# Nanobody variants against a Pseudomonadota alpha/beta hydrolase

The target is an alpha/beta hydrolase from Pseudomonadota.

Target sequence: MHFYKLLILVLAVAVSSARAELPDYQAFTAQGTHLLLWVSSERGRAEPEVQAAQKLATQGVEVWSLDPLYAYFLPQLSRSMDAISQQDMADWLRSALASGKRVSVLAVSRAAVPVLRAAALLEPAQRRQIGVVLMYPNLYTVAEPLAAPDYLDLGPLKGLRVRILQPRRSAATPWLPGLVEHLKVYGATVESVVLENVREGYWARETPTEFEIAEGRRMDGLLLREMKALGQK

Starting nanobody, numbered sequentially along the chain: EVQLQASGGGLVQPGGSLRLSCAASGITVSDYIMSWYRQAPGKQREVVATIIRDGATVYQDSVEGRFTISRDMAKNTVYLQMNSLKPEDTAVYFCNAKKFLASGAGYWGQGTQVTVSS

Here is the predicted structure of the unmutated complex.
Amino acid sequence: MHFYKLLILVLAVAVSSARAELPDYQAFTAQGTHLLLWVSSERGRAEPEVQAAQKLATQGVEVWSLDPLYAYFLPQLSRSMDAISQQDMADWLRSALASGKRVSVLAVSRAAVPVLRAAALLEPAQRRQIGVVLMYPNLYTVAEPLAAPDYLDLGPLKGLRVRILQPRRSAATPWLPGLVEHLKVYGATVESVVLENVREGYWARETPTEFEIAEGRRMDGLLLREMKALGQK
Amino acid sequence: EVQLQASGGGLVQPGGSLRLSCAASGITVSDYIMSWYRQAPGKQREVVATIIRDGATVYQDSVEGRFTISRDMAKNTVYLQMNSLKPEDTAVYFCNAKKFLASGAGYWGQGTQVTVSS
């Protein structure tokens, strides 16, 4: 009885310590020609995202995984993303281009803000070398309740190819056409895909559907398809 | 050697003010993400204010409008001005310095106690 109680206490401490030690920035090396920069949402990097990055690396895609709010020691708030240094992020994009690999960037939710603002700081020729996948991007300002959304100002995006992955089961999905047009105003080439039968962050739901669990396990395949689609243009 | 020297804590009545200082050596504060954390008894350490390379600041909701983080480049020092203090602000306050994309938790100062009590 006493031995069993001590074991339970040790296990609880170990689990807590392991989660607190997850790195804010991790590289998953691979020998292929493609590099994916993965910028996690304001909710932090989830374990299924780490697993997907590992699977991509076994398929020859190098992944640089960033939890940006943890990297900045910022509160896990949507508006914390707005404070991330555009210059730091642009420097990071330039270092990815310096690898000589084909660069794609995945930005989840409000991580779209620092990624797009950083892309706007690049020379147009550099922007043409980068493709961006936005997973349910949150580019909205704080607006009046029930009002149509306003969008954050970005910067010039001419030359940037953007693919938006939008879950069907999201309150933001009716506004997808307006978001697409907003990005086009800045000069981006934009395509959107609706992901049927899933909610935002489906890989990390507290009570996921069976379909969401299956789709979460296939994120590597989804991202490979999106990276291929970015490269065709 | 990197050292962060936190000071300025003390006992204050509700509604009062304190200014915490974090004097840095071995780093240049403007090259780092500089943060103030606090830890109340029995609670997890939490970030309350951050100032980054570009000078942008971010605050925890419970302190926004009351606390101000700033830095003085000539003194290589980061400040936390705490106004309208409440009993729930009672904690040990720590400063932290971390470089963007560096692994690990960065550098920590020793704590300074803030106690808000009538």
């Amino acid at each position: 009885m006493h031995f069993y109680k001590l074991l339970i206490l040790v296990l609880a401490v170990a689990v807590s310590s392991a989660r607190a030690e997850l790195p804010d920035y991790q590289a998953f090396t691979a020998q292929g020609t493609h590099l994916l920069l993965w910028v996690s949402s304001e909710r932090g990097r989830a374990e299924p995202e780490v697993q997907a990055a590992q699977k991509l690396a076994t398929q020859g895609v190098e992944v640089w995984s960033l939890d940006p709010l943890y990297a900045y020691f910022l509160p896990q708030l949507s508006r914390s993303m707005d404070a991330i240094s555009q210059q730091d992020m642009a420097d990071w994009l330039r270092s990815a281009l310096a690898s000589g690999k084909r660069v794609s960037v995945l930005a989840v939710s409000r991580a779209a803000v620092p990624v797009l603002r950083a892309a706007a700081l690049l020379e147009p020729a550099q922007r043409r070398q980068i493709g961006v996948v936005l997973m349910y991007p949150n580019l909205y300002t704080v607006a009046e309740p029930l009002a149509a959304p306003d969008y954050l100002d970005l910067g010039p995006l001419k030359g940037l190819r953007v693919r938006i992955l939008q879950p069907r089961r999201s309150a933001a999905t009716p506004w997808l056409p307006g978001l697409v047009e907003h990005l086009k105003v800045y000069g981006a080439t934009v395509e959107s895909v609706v992901l049927e039968n899933v909610r935002e962050g489906y890989w990390a739901r507290e009570t996921p559907t069976e379909f969401e669990i299956a789709e979460g396990r296939r994120m590597d395949g989804l991202l490979l398809r999106e990276m291929k689609a970015l490269g065709q243009k | 050697e990197v050292q962060l020297q936190a000071s300025g804590g003390g006992l204050v009545q509700p509604g009062g003010s304190l200014r915490l200082s974090c004097a840095a050596s071995g780093i240049t504060v403007s090259d780092y993400i500089m943060s103030w954390y606090r830890q109340a008894p029995g609670k997890q350490r939490e970030v309350v204010a951050t100032i980054i390379r570009d000078g942008a600041t971010v605050y925890q909701d419970s302190v926004e409008g009351r606390f101000t983080i700033s830095r003085d480049m000539a003194k290589n020092t980061v400040y936390l001005q705490m106004n309208s203090l409440k009993p729930e602000d009672t904690a040990v306050y720590f400063c932290n310095a971390k470089k963007f994309l560096a692994s690990g938790a960065g550098y920590w100062g020793q704590g300074t106690q803030v106690t808000v009590s009538s």

All structures and outcomes here are computed predictions of the interface, and none has been checked by experiment.

## T57I and S103D

The first variant combines T57I in CDR2 with S103D in CDR3, and it ranks better than the starting design. Neither position holds a steady contact with the target before or after. Elsewhere, binder S35 gains a hydrogen bond to the backbone of target F73, binder D61 meets target L77, and binder F100 reaches target L66, while binder D54 loses its hold on target S85. The effect may be indirect, through loop shape or charge, and cannot be assigned to either substitution. Both are carried forward in the running best.

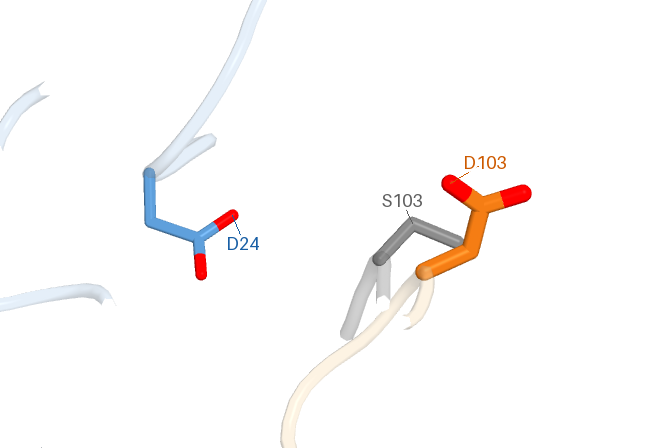
S103D is shown near target D24, with the old side chain in gray, the new one in orange and the target in blue. The close-ups each come from a single predicted structure, whose polar contacts are dashed; the text counts only contacts that most of the models share.

## L101D and A105L

With L101D and A105L, both in CDR3, predicted binding is sharply reduced. In the running best, binder L101 lies against target Y25 and W92, and binder A105 only grazes target F73. The variant has no reliable placement on the target. A carboxylate is a poor substitute for leucine against aromatic rings, and the larger side chain at 105 may crowd F73, so either could be responsible. Both are dropped.

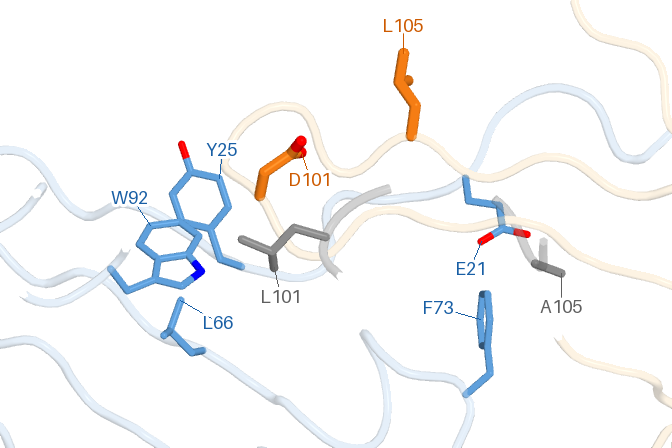
L101D and A105L are shown with target E21, Y25, L66, F73 and W92.

## I52W and F100V

Pairing I52W in CDR2 with F100V in CDR3 is predicted to destabilize the complex severely. Binder I52 normally rests on target Y72 and S85, while binder F100 covers target L66, A71, Y72 and D88. No dependable bound structure emerges for the variant. Both substitutions alter the packing around Y72, one adding bulk and the other removing it, which plausibly explains the loss. The running best stands.

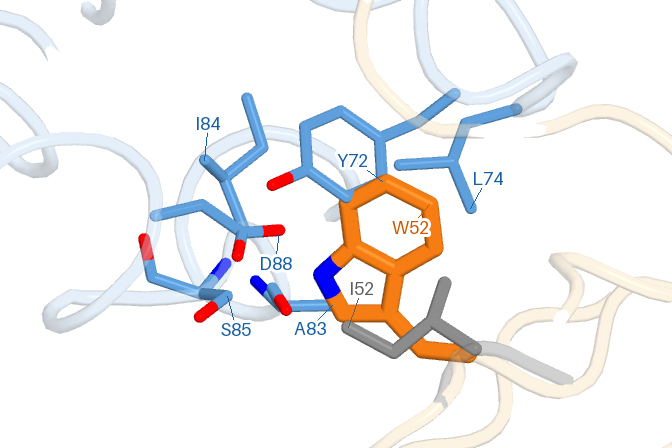
I52W is laid onto the earlier design's pose, beside target Y72, L74, A83, I84, S85 and D88.

## A56K and L101I

The variant carrying A56K in CDR2 and L101I in CDR3 ranks far worse. Binder A56 had sat against target A83, and binder L101 against target Y25 and W92, but the new complex is too uncertain to read. A long, charged lysine may not fit where a methyl group did, and isoleucine branches closer to the backbone than leucine, which could disturb the loop. Neither is kept.

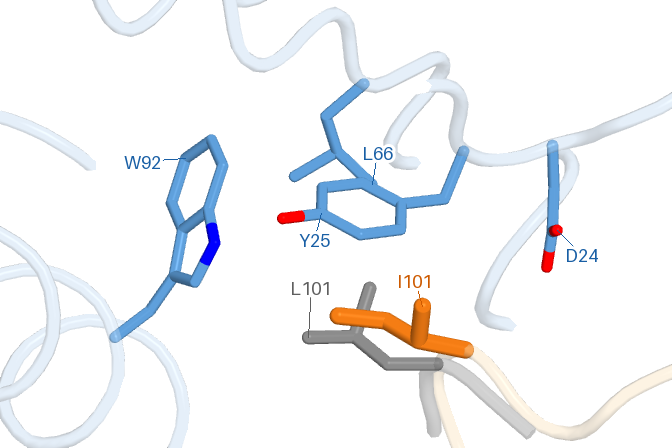
L101I is overlaid on the earlier design's pose, with target D24, Y25, L66 and W92.

## I57T and D103L

Together, I57T and D103L are predicted to weaken binding greatly. Neither binder position has a steady target contact in the running best, yet the variant finds no convincing pose, so the contacts do not explain the result. Because T57 restores the original residue, this variant differs from the starting design only by leucine in place of serine at 103. That points to the leucine, perhaps because an exposed hydrophobic side chain favors a different CDR3 shape. I57 and D103 stay.

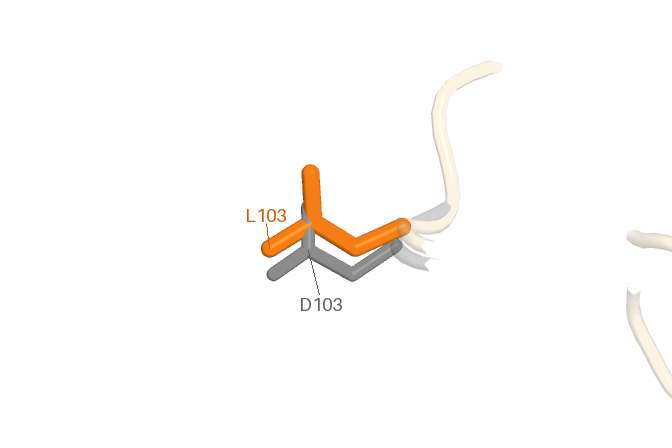
D103L is laid onto the earlier design's pose, with no target residue close enough to be drawn.

## F100M and A105G

Predicted binding is much reduced by F100M with A105G. The binder gives up the ring that covers target L66, A71, Y72 and D88, along with a methyl group that brushes target F73, and it can no longer be placed with confidence. Methionine is more flexible than phenylalanine and glycine frees the backbone, so a less ordered CDR3 is one possible cause. The pair is set aside.

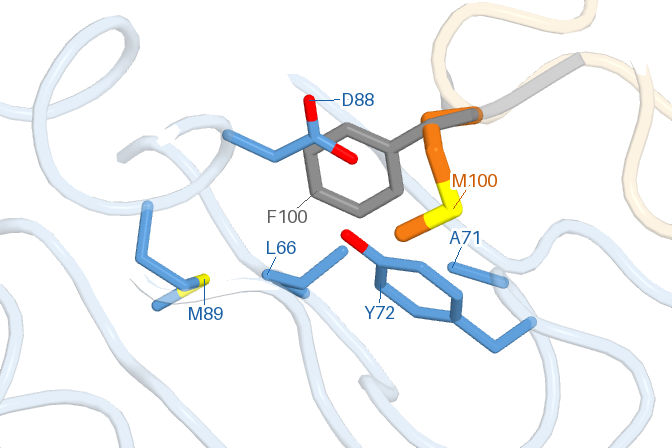
F100M is overlaid on the earlier design's pose, among target L66, A71, Y72, D88 and M89.

## F100G and L101I

This variant joins F100G to L101I and ranks worse than the running best. The binder shifts, and G100 retains only a faint contact with target D88. I101 lies against target Y72, whereas leucine had met Y25 and W92. Binder I52 leaves target Y72 for A83, and binder V47 and W108 pick up target L74 and F73, respectively.

These gains apparently fail to make up for the uncovered patch around target L66 and A71, and neither substitution is kept. Isoleucine at 101 does allow a defined complex here, which casts some suspicion on the lysine in the earlier A56K and L101I pair.

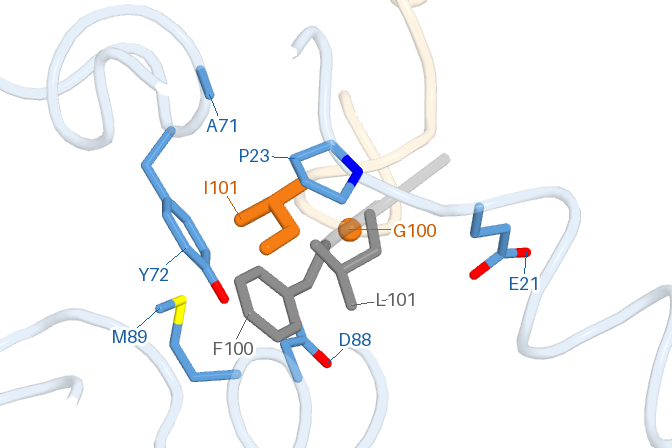
L101I and F100G are shown with the old binder laid onto the new pose, near target E21, P23, A71, Y72, D88 and M89.

## A56S

On its own, A56S in CDR2 is predicted to strengthen binding. Alanine sat against target A83, while serine makes only glancing contact with it, and no new interaction appears to account for the gain. A small polar side chain may simply suit this edge of the interface. As the only substitution, S56 earns the credit and joins the running best.

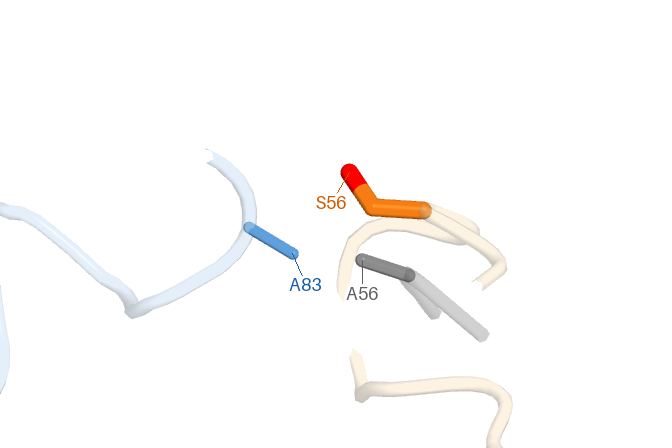
A56S is shown beside target A83.

## F100W and A102S

With F100W and A102S in CDR3, predicted binding is essentially unchanged. The pose shifts, and tryptophan keeps the contacts with target L66, A71, Y72 and D88 while extending to M89. S102 brushes target D24, where alanine had no steady partner. The site appears to have room for a larger ring, but the wider contact brings no net benefit in this pairing. The running best keeps F100 and A102.

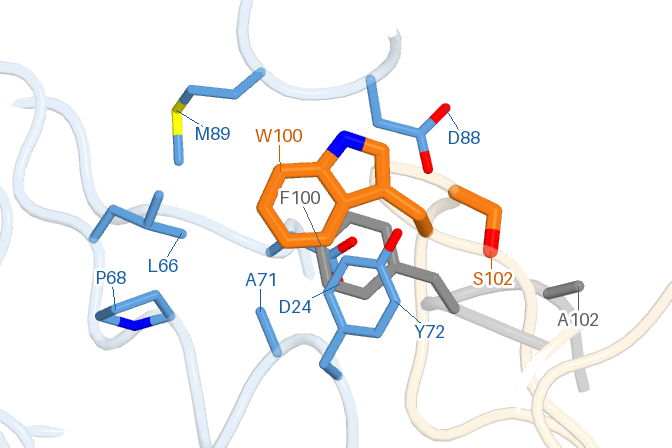
F100W and A102S are shown with target D24, L66, P68, A71, Y72, D88 and M89.

## L101V and A102M

The combination of L101V and A102M is predicted to destabilize the complex strongly. In the running best, binder L101 touches target F3, Y25 and W92, and binder A102 has no steady contact. The variant yields no trustworthy pose. Valine may be too short to reach those aromatic residues, or methionine too long for the neighboring space. Both are discarded.

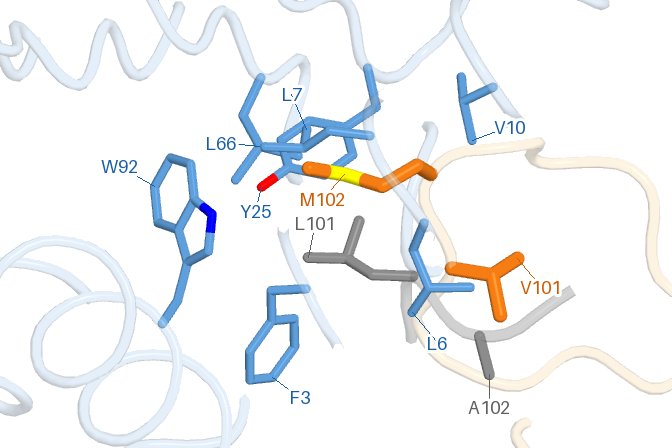
L101V and A102M are laid onto the earlier design's pose, with target F3, L6, L7, V10, Y25, L66 and W92.

## N96G and A102S

Predicted binding is improved when N96G, at the base of CDR3, accompanies A102S. Asparagine had pressed against target F73, which glycine only skims, and S102 again brushes target D24. The binder shifts so that its T50 meets target F73 and its Q60 meets target P75, while its Y37 loses F73.

Removing the side chain at 96 may let the target's ring settle differently against the nanobody. The neutral result for A102S alongside F100W hints that glycine matters more, though no variant isolates it. Both substitutions enter the running best.

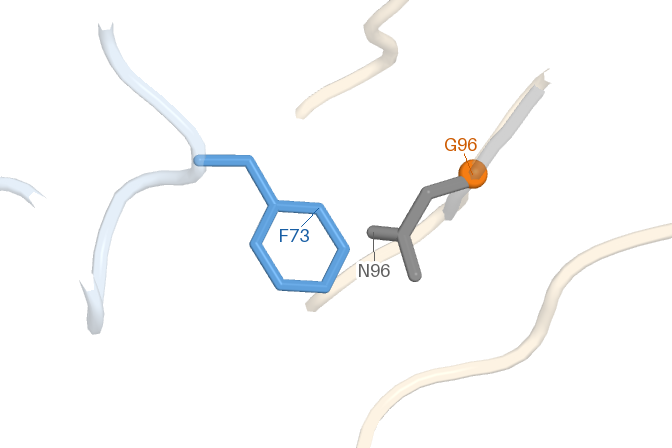
N96G is shown beside target F73, with the old binder laid onto the new pose.

## G96H and S102D

Introducing G96H and S102D gives a variant that ranks far worse. Binder G96 and S102 had made light contact with target F73 and D24, respectively, and the new complex has no well-defined arrangement. Histidine could crowd F73, and aspartate would bring a negative charge close to D24. Either is a reasonable explanation, and neither substitution is retained.

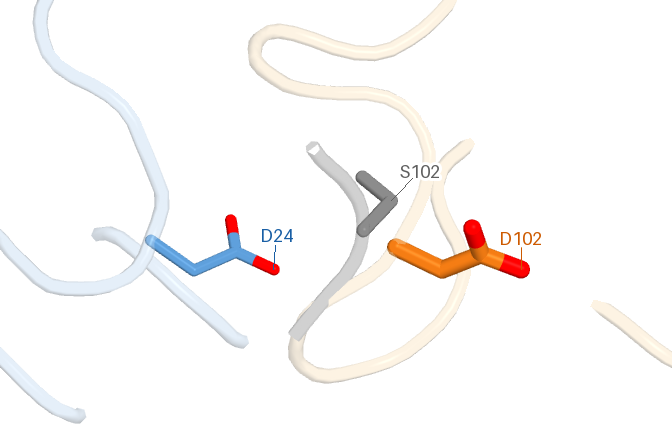
S102D is overlaid on the earlier design's pose, next to target D24.

## F100N and S102V

F100N together with S102V is predicted to stabilize the complex. Binder F100 had covered target L66, A71, Y72, D88 and M89, whereas asparagine only skims A71, Y72 and D88. V102 trades serine's faint contact with target D24 for hydrophobic contact with L66 and W92.

Binder L101 leaves target Y25 and W92 and now lies against L66, P68, Y72, D88 and M89, with a hydrogen bond from its backbone to D88. Binder R53 gains a hydrogen bond to target Y72, while binder T50 loses its side-chain packing with target F73.

CDR3 seems to have redistributed its work, with L101 taking over much of the phenylalanine's site and V102 covering W92. That could explain why losing the ring is tolerated here but not in earlier pairings. The two substitutions are carried forward together.

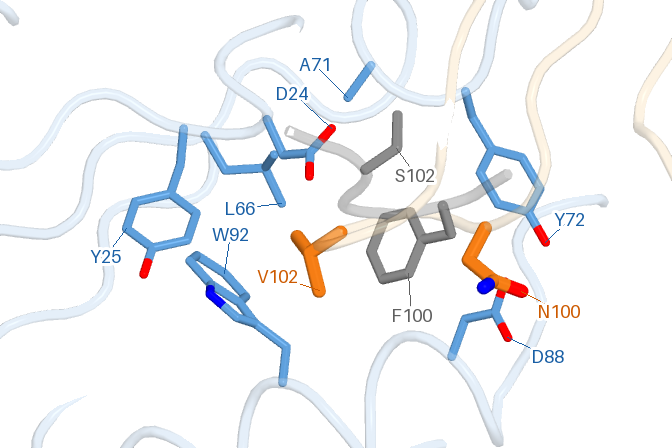
F100N and S102V are shown with target D24, Y25, L66, A71, Y72, D88 and W92.

## T50S and L101G

T50S in CDR2 with L101G in CDR3 is predicted to weaken binding. Binder S50 preserves the hydrogen bond to the backbone of target F73 but, lacking threonine's methyl group, loses contact with target L74. G101 gives up all of leucine's contacts and instead forms a backbone-to-backbone hydrogen bond with target L22. Binder R53 also loses its hydrogen bond to target Y72. The new bond probably cannot repay the nonpolar contact lost at both positions, and the running best stands.

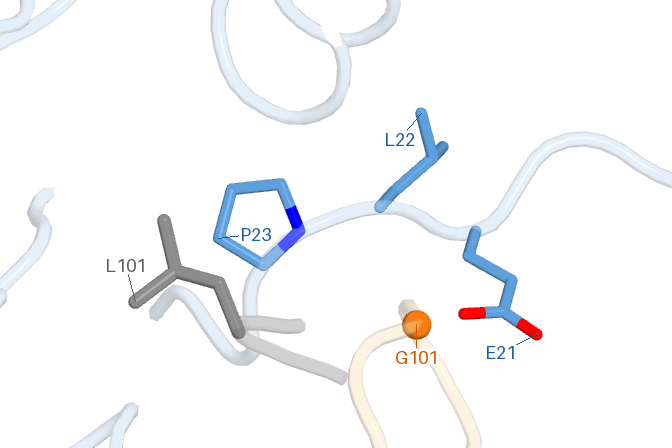
L101G is shown near target E21, L22 and P23, with the old binder laid onto the new pose.

## The final design

The best design overall is the variant that introduced F100N and S102V. Relative to the start it carries A56S, T57I, N96G, F100N, A102V and S103D. It ranks far better than the starting nanobody, and its interface is predicted with confidence.

Final sequence: EVQLQASGGGLVQPGGSLRLSCAASGITVSDYIMSWYRQAPGKQREVVATIIRDGSIVYQDSVEGRFTISRDMAKNTVYLQMNSLKPEDTAVYFCGAKKNLVDGAGYWGQGTQVTVSS

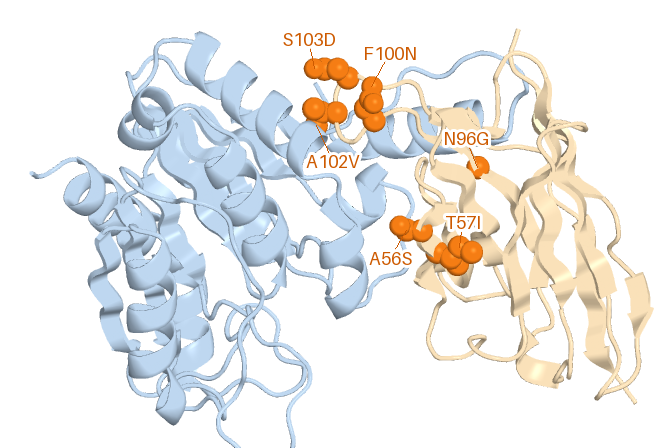
The whole final complex is shown with the target in pale blue, the binder in pale orange and the side chains that differ from the start as orange spheres.

## What this target wants from a binder

The predictions favor nonpolar cover for target Y72 and the F73, L74 and P75 loop that follows it. Binder I33 and I52 meet Y72, while V47, V58 and W108 lie against the loop. The hydroxyl-bearing S35 and T50 hydrogen bond to the backbone of F73, and T50 also touches L74.

Complementary charges surround this core. Binder R53 pairs with target D88, binder K98 with target D24, and binder D61 and E64 with target R79. These residues were never varied, so their support comes from the modelled structures alone.

In CDR3, the predictions favor hydrophobic side chains over target L66, M89 and W92, best supplied by L101 and V102 with asparagine at 100. Every variant that replaced L101 ranked worse, although each carried a second substitution. Small residues are favored at binder 56 and 96, namely serine and glycine, as is aspartate at 103 alongside I57.

The predictions argue against leucine at 103 and against removing the ring at 100 without other cover for its site. With less certainty, since they appeared only in pairs, they also disfavor bulky side chains at 52, 56, 96 and 105, and aspartate at 101 or 102.